# Substitutions in a minibinder against an Acetobacter bS18 alanine N-acetyltransferase

The binder covered a mixed surface on the [ribosomal protein bS18]-alanine N-acetyltransferase of Acetobacter: a helix with neighboring hydrophobic side chains, strands bearing acidic and basic residues, and several loops.

Target sequence: MSASQDITEAGPEFCEVYAAIHAESFEGSERWSASAFRSFLEMPRTLSLIASQDNEPTGFILARLAGDEAEILTLAVSRTFRRRGVAMALLRALRNRLENLNTTQLFLEVSARNEPAKALYLAADFEKIGTRPRYYADGSDADIMIWMT

The starting design was a 67-residue minibinder with two helices: MSKAEYLANINQKAKNRRSLRFLFRALLAIQKEIDAAKGEDAEEIEKRFKELKKQYEKEWDAFDALQ

Here is the predicted structure of the unmutated complex.
Amino acid sequence: MSASQDITEAGPEFCEVYAAIHAESFEGSERWSASAFRSFLEMPRTLSLIASQDNEPTGFILARLAGDEAEILTLAVSRTFRRRGVAMALLRALRNRLENLNTTQLFLEVSARNEPAKALYLAADFEKIGTRPRYYADGSDADIMIWMT
Amino acid sequence: MSKAEYLANINQKAKNRRSLRFLFRALLAIQKEIDAAKGEDAEEIEKRFKELKKQYEKEWDAFDALQ
Repeated sequence: MSASQDITEAGPEFCEVYAAIHAESFEGSERWSASAFRSFLEMPRTLSLIASQDNEPTGFILARLAGDEAEILTLAVSRTFRRRGVAMALLRALRNRLENLNTTQLFLEVSARNEPAKALYLAADFEKIGTRPRYYADGSDADIMIWMT
Repeated sequence: MSKAEYLANINQKAKNRRSLRFLFRALLAIQKEIDAAKGEDAEEIEKRFKELKKQYEKEWDAFDALQ
């Protein structure tokens, strides 16, 4: 889908890059700091992928693993690279890695008000399986979505 | 396994995911407190972060064992 994305595993050394990209899409209570990214990237059983084009970071995805399950914790694409298939490329790369780890279920939570993200996940063959009422600071519900291998 | 055991396992996994997600967001909130704190206050908040992170990792280990 996305042309020319180089997608590799990323460790805690990318925390500042992650925070900079994340800040372009998230505000207030939903924004993660570089310190938060470092803390979570240092934890065992996390998997994170960074996308690059011409050696410029374009986006990233962070997931946690537990047995045969995984959960996307956050996904962000740099503003200048949006609408170029970067998010879909990251999702596909993540699922390929998870299949190699015998992970059969991938969960995520997304604001019910975030229509672009919901459309992306539906296009990536996720399906809604539930809702958490009034989950986010703005009072919006969280939709729970799953992809199964 | 019996049907009752299967349903109980599904319900327990859902409860564990909710707890893990709650602890995760609590860690994010404490990290914001640390980032905003000045001097000595940051050190006390960092201690609370480390304690909660240990609980998160312990619950994560327990969830992993259920799989």

All structures and binding outcomes here were predicted, and none was measured. Each variant was built on the best design so far and compared with it.

## Lysine 32 to serine, tryptophan 60 to proline

Binder Lys32, in the first helix, hydrogen-bonded to the backbone of target Gly28 and Arg31. Trp60, in the second, lay against target Arg45, Arg64 and Leu65. Predicted binding was weaker, with no reliable placement of the binder. Serine may have been too short, and proline may have disrupted the helix.

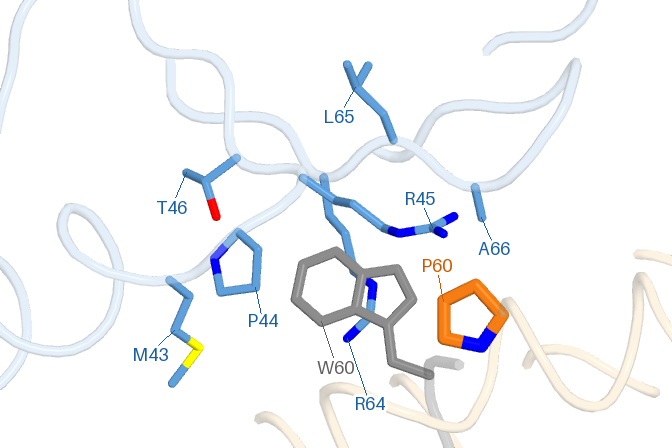
Tryptophan 60 to proline near target Arg45, Arg64 and Leu65, with the old side chain gray, the new one orange and target residues blue. Dashes in these pictures mark polar contacts in a single prediction; only those that persist from model to model count as bonds in the text.

## Leucine 27 to asparagine, aspartate 35 to glutamate

In the binder's first helix, Leu27 rested on target Phe40 and Asp35 hydrogen-bonded to target Ser33. The predicted effect was strongly negative, and the binding geometry became uncertain. Asparagine probably suited the aromatic ring poorly, while glutamate may have overreached the serine.

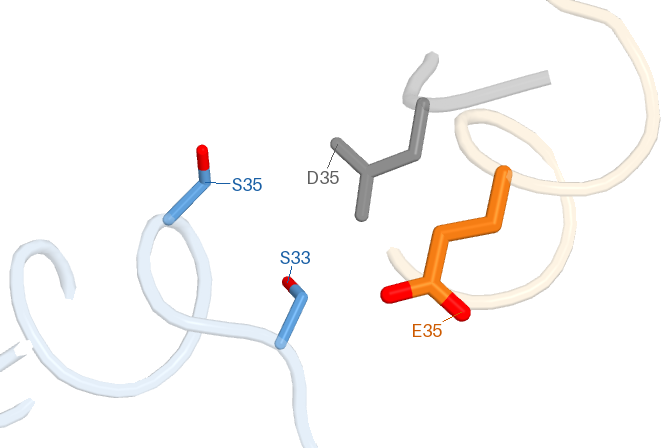
Aspartate 35 to glutamate, overlaid on the earlier design's pose, near target Ser33 and Ser35.

## Leucine 20 to threonine, arginine 21 to histidine

Binder Leu20 only grazed target Arg64, whereas its first-helix neighbor Arg21 formed salt bridges with target Glu71 and Glu109. Predicted affinity was lower, with no dependable pose. Shorter and mostly uncharged, histidine would be unlikely to keep those bridges.

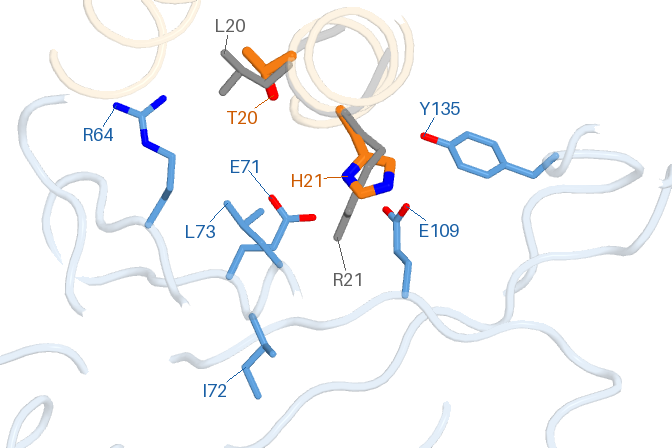
Arginine 21 to histidine and leucine 20 to threonine, near target Arg64, Glu71 and Glu109.

## Leucine 20 to glutamine, lysine 32 to arginine

Binder Leu20 lay at the edge of target Arg64, and Lys32 bonded to the backbone of the target's Gly28–Arg31 loop. The pair was predicted to be deleterious and left the complex poorly defined. Arginine kept the charge, so the loop may favor lysine's shape, though glutamine could also have been responsible.

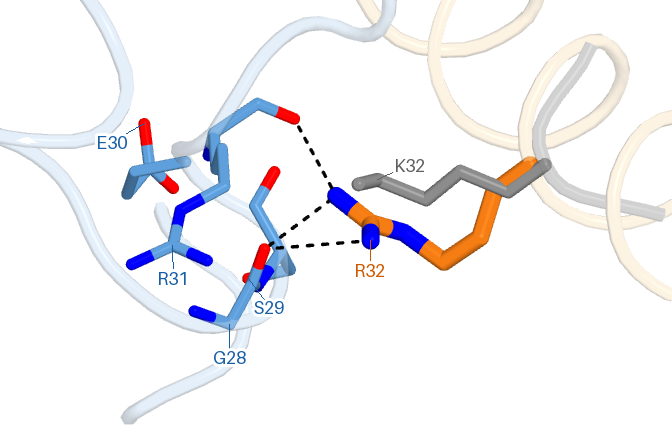
Lysine 32 to arginine beside target Gly28, Ser29, Glu30 and Arg31.

## Arginine 18 to proline, leucine 28 to phenylalanine

Binder Arg18 sat against the like-charged target Arg132, and Leu28 nestled against target Trp32 and Phe40. The predicted effect was negative, and no trustworthy arrangement emerged. Proline may have distorted the first helix, or phenylalanine may have crowded the target's rings.

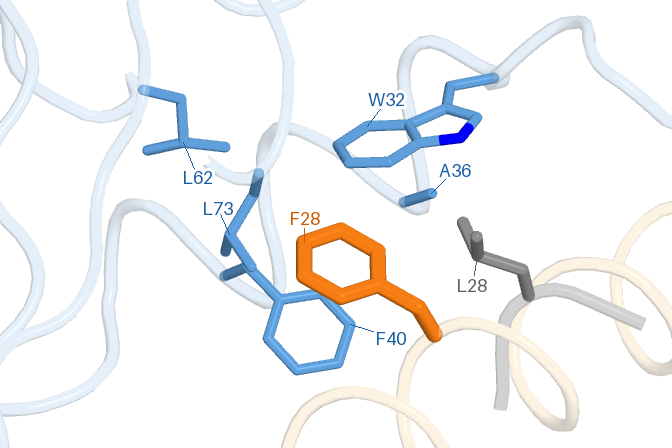
Leucine 28 to phenylalanine near target Trp32, Ala36 and Phe40.

## Arginine 17 to histidine, glutamine 31 to glutamate

In the first helix, binder Arg17 formed a salt bridge with target Glu69 and leaned on Phe107, while Gln31 touched target Ser35 and Ala36. Predicted binding was much weaker, with the pose unresolved. Histidine probably lost the bridge, and glutamate brought charge to an uncharged spot.

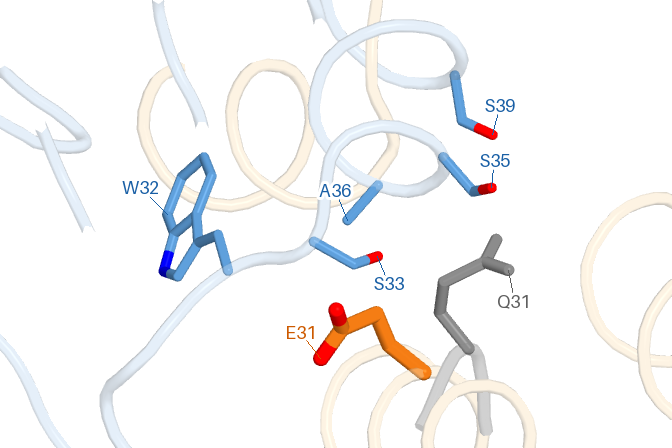
Glutamine 31 to glutamate, superimposed on the earlier pose, near target Ser35 and Ala36.

## Phenylalanine 49 to threonine, aspartate 64 to tyrosine

In the second helix, binder Phe49 touched target Ser39, and Asp64 met target Ala66 and hydrogen-bonded to the Gly67 backbone. Predicted affinity fell, and the binder's position was uncertain. Threonine may have lacked reach, or tyrosine may have been too bulky for the turn.

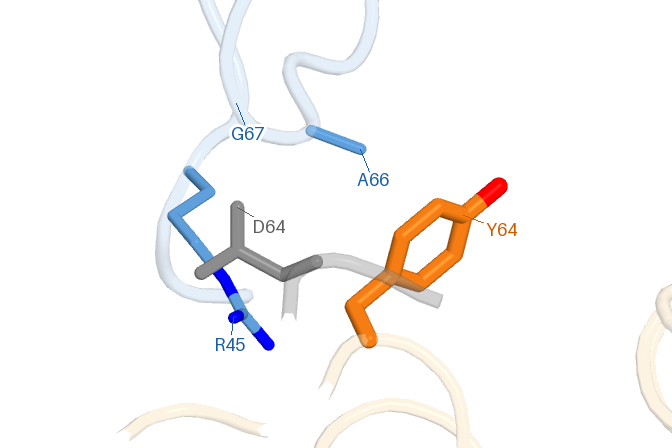
Aspartate 64 to tyrosine, overlaid on the earlier pose, near target Arg45, Ala66 and Gly67.

## Lysine 15 to glutamate, arginine 18 to asparagine

Binder Lys15 had no lasting target contact, and Arg18 faced target Arg132. The predicted effect was positive, making this the best design so far.

Asn18 hydrogen-bonded to target Arg132, plausibly replacing repulsion with attraction, while Glu15 stayed clear of the target. Binder Tyr6 also gained contact with target Met148, and binder Ile10 with target Phe107 and Ile129. Neither substitution was tested alone.

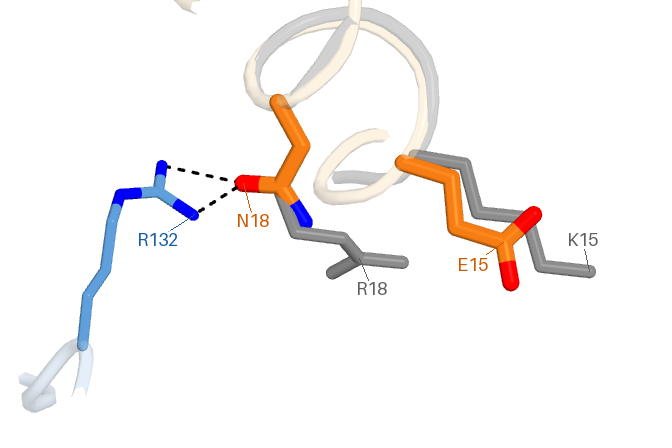
Arginine 18 to asparagine and lysine 15 to glutamate, with target Arg132.

## Arginine 17 to lysine, leucine 28 to phenylalanine

Binder Arg17 engaged target Glu69 and Phe107, while Leu28 met target Trp32 and Phe40. This variant was predicted to be strongly deleterious and had no reliable pose. Lysine kept the charge but lacked arginine's flat, hydrogen-bonding tip, which may matter here. Crowding by phenylalanine was again possible.

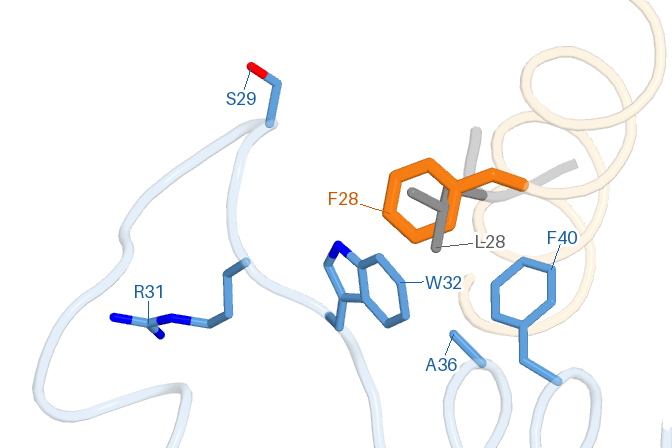
Leucine 28 to phenylalanine beside target Trp32, Ala36 and Phe40.

## Leucine 27 to asparagine, glutamate 57 to isoleucine

Binder Leu27 covered target Phe40, and Glu57, in the second helix, brushed target Met43 and Arg45. Predicted affinity was far lower, with the docking uncertain. Asn27 had now featured in two large losses with different partners, suggesting that the ring needs a nonpolar neighbor here.

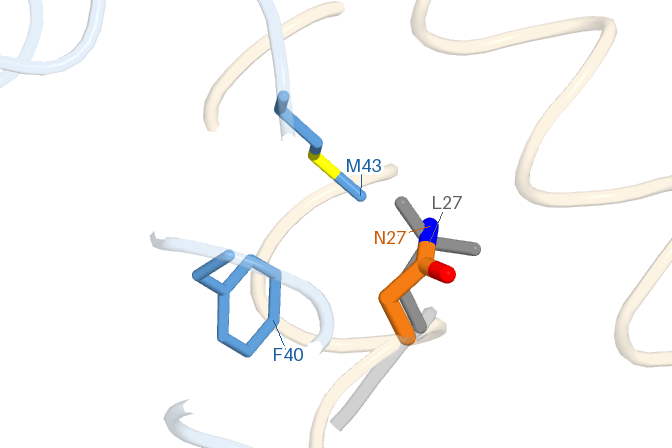
Leucine 27 to asparagine near target Phe40 and Met43.

## Lysine 13 to threonine, lysine 32 to glutamate

Binder Lys13 skimmed target Asp68 and Glu69, while Lys32 hydrogen-bonded to the backbone of target Gly28, Ser29 and Arg31. Predicted binding weakened, and the pose could not be trusted. Glutamate cannot donate hydrogen bonds to backbone carbonyls, a likely cost.

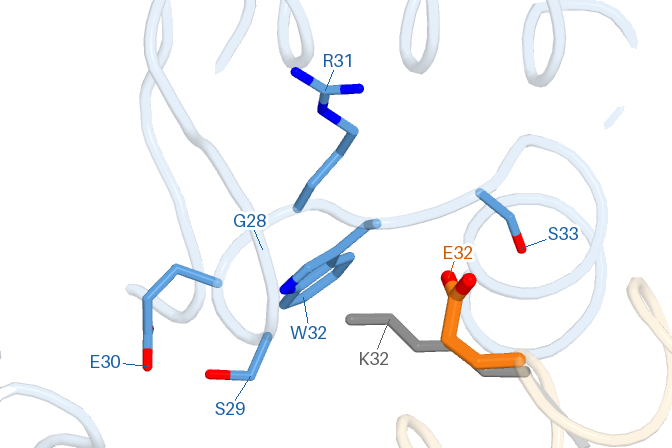
Lysine 32 to glutamate beside target Gly28, Ser29, Glu30 and Arg31.

## Phenylalanine 24 to lysine, phenylalanine 63 to leucine

Binder Phe24, in the first helix, sat among target Trp32, Phe40 and Leu73. Phe63, in the second, rested on target Ala66 and Glu69. Predicted binding was much stronger, and both substitutions were carried forward.

Both new residues kept those neighbors, and Lys24 added a hydrogen bond to the target Leu73 backbone. Lysine's hydrocarbon stem probably served the hydrophobic patch while its amine reached polar atoms, though Leu63 may have contributed. Binder Arg21 gained packing with target Glu71 and Ile144, and binder Tyr56 with target Phe40. The recent contacts of binder Tyr6 and Ile10 disappeared.

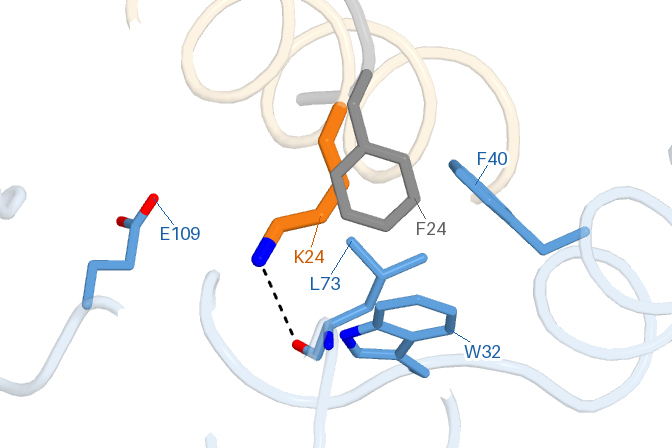
Phenylalanine 24 to lysine among target Trp32, Phe40, Leu73 and Glu109.

## Tryptophan 60 to aspartate, aspartate 64 to threonine

Binder Trp60 lay across target Met43, Arg45 and Arg64 and bonded to the Leu65 backbone. Binder Asp64 paired with target Arg45, touched Ala66 and bonded to the Gly67 backbone. The predicted effect was negative.

Asp60 formed a salt bridge with target Arg45, but Thr64 made only glancing contacts. The new bridge apparently could not make up for the lost packing and bonds.

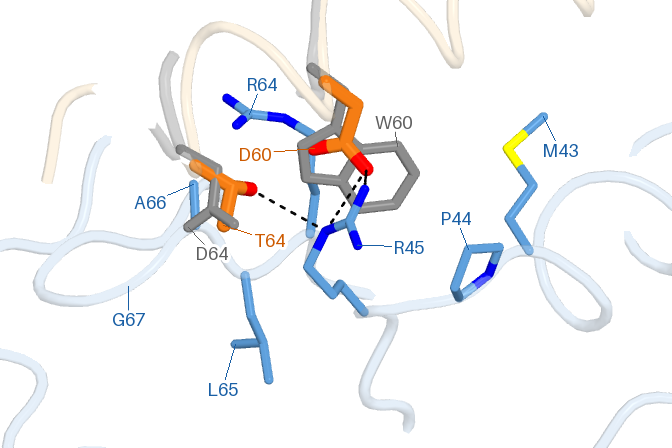
Tryptophan 60 to aspartate and aspartate 64 to threonine, near target Met43, Arg45, Leu65 and Gly67.

## Phenylalanine 22 to aspartate, phenylalanine 49 to tyrosine

Binder Phe22, in the first helix, hardly reached target Tyr135, and Phe49 now only brushed target Ser39. The pair was predicted to be beneficial and became the best design so far.

Asp22 formed a salt bridge with target Arg132, and Tyr49 hydrogen-bonded to target Ser39. Each replaced a marginal contact with a matched polar one, so either could explain the gain.

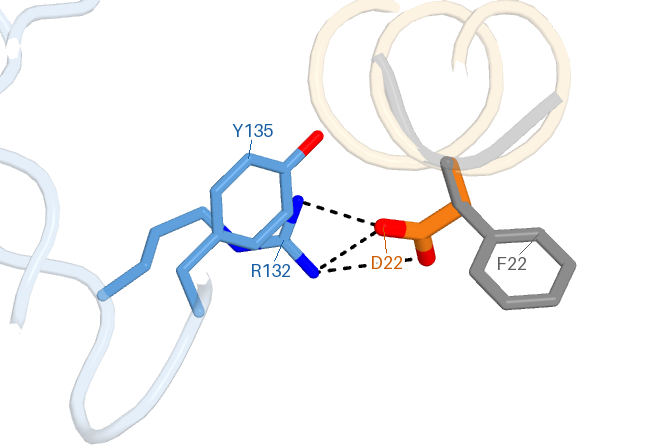
Phenylalanine 22 to aspartate near target Arg132 and Tyr135.

## Arginine 25 to lysine, leucine 52 to valine

Binder Arg25, in the first helix, paired with target Glu30 and lay against Tyr135 and Tyr136. Leu52, in the second, had no persistent target contact. The change was predicted to be roughly neutral and was not kept.

Lys25 lost the salt bridge but still touched target Tyr135 and bonded to its backbone, perhaps an even trade. Val52 remained off the interface.

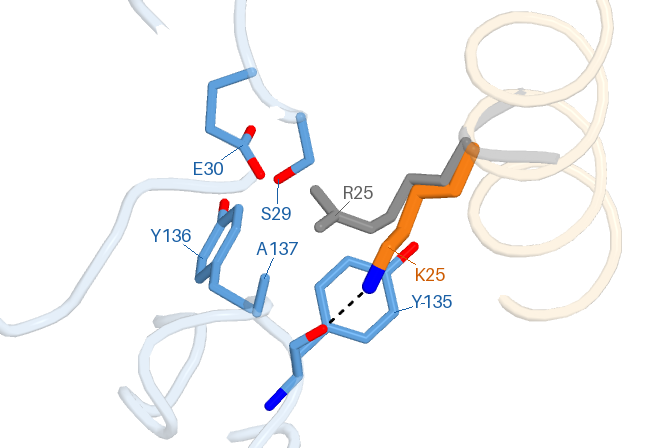
Arginine 25 to lysine near target Glu30, Tyr135 and Tyr136.

## Arginine 17 to isoleucine, asparagine 18 to glutamine

Binder Arg17 held target Glu69 and Phe107, and Asn18 met target Arg132 through packing and a backbone hydrogen bond. Predicted affinity dropped sharply, leaving no credible pose. Isoleucine cannot form a salt bridge, and every variant replacing Arg17 suffered a large loss, although glutamine's share was unknown.

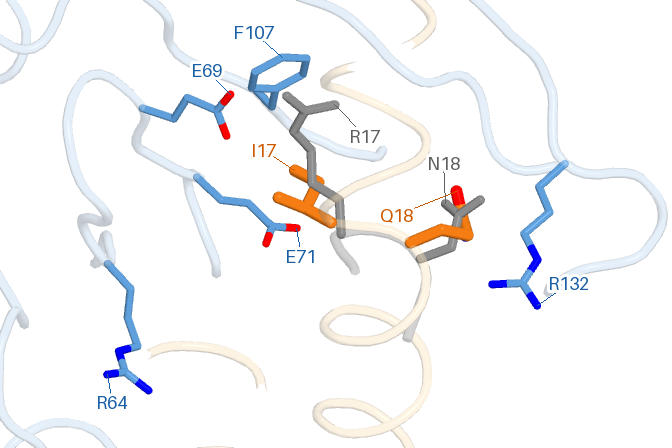
Arginine 17 to isoleucine and asparagine 18 to glutamine, near target Glu69, Phe107 and Arg132.

## Arginine 21 to glutamate, leucine 28 to glutamine

Binder Arg21 bridged target Glu71 and Glu109 and contacted Tyr135 and Ile144, while Leu28 rested on target Trp32. The predicted effect was strongly negative, with the complex ill defined. Glu21 would probably repel the target's glutamates, and Gln28 would put a polar group against its tryptophan.

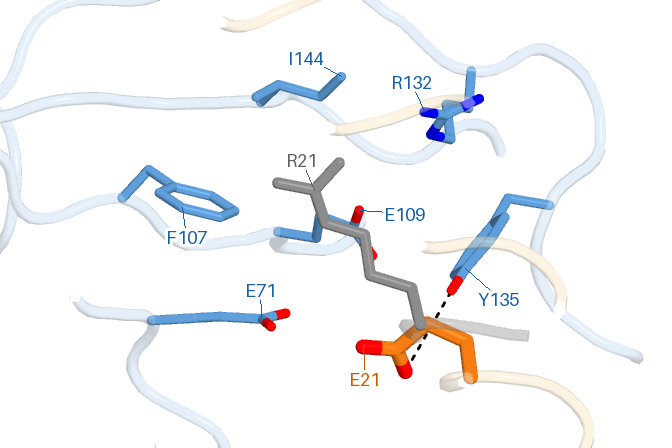
Arginine 21 to glutamate near target Glu71, Glu109, Tyr135 and Ile144.

## The overall best design

The best design carried Glu15, Asn18, Asp22, Lys24, Tyr49 and Leu63: MSKAEYLANINQKAENRNSLRDLKRALLAIQKEIDAAKGEDAEEIEKRYKELKKQYEKEWDALDALQ

Its predicted binding was much stronger than the starting design's, and its interface was modelled with confidence. In this model, binder Lys24 also formed a salt bridge with target Glu109.

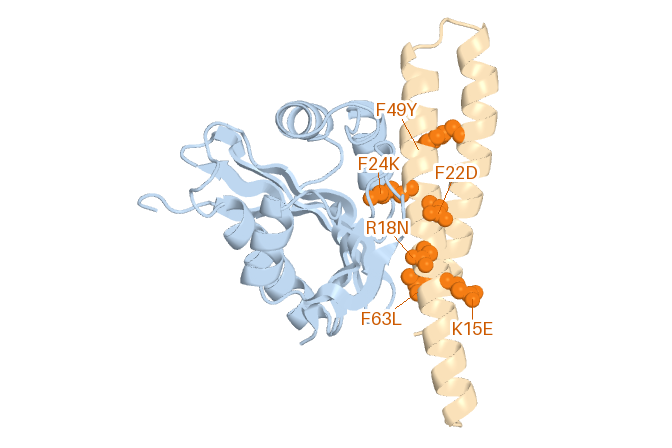
The final complex, with the target pale blue, the binder pale orange and side chains differing from the start as orange spheres.

## What this target wants from a binder

Because substitutions came in pairs, individual preferences were inferred. On the binder's first helix, the predictions favored arginine at 17 and 21 for target Glu69, Glu71 and Glu109, lysine at 24 to reach across the hydrophobic patch, and lysine at 32 for the loop backbone. They favored leucine at 27 and 28 against target Phe40 and Trp32, and asparagine at 18 and aspartate at 22 facing target Arg132. Position 25 tolerated either arginine or lysine.

On the second helix, they favored tyrosine at 49 for target Ser39, tryptophan at 60 for broad packing, leucine at 63, and aspartate at 64 for target Arg45 and Gly67.

The predictions argued against helix prolines, polar residues at 27 or 28, extra bulk at 28, and lost or reversed charge at 17, 21 or 32. Even charge-preserving swaps at 17, 32 and 35 appeared only in variants with weaker predicted binding.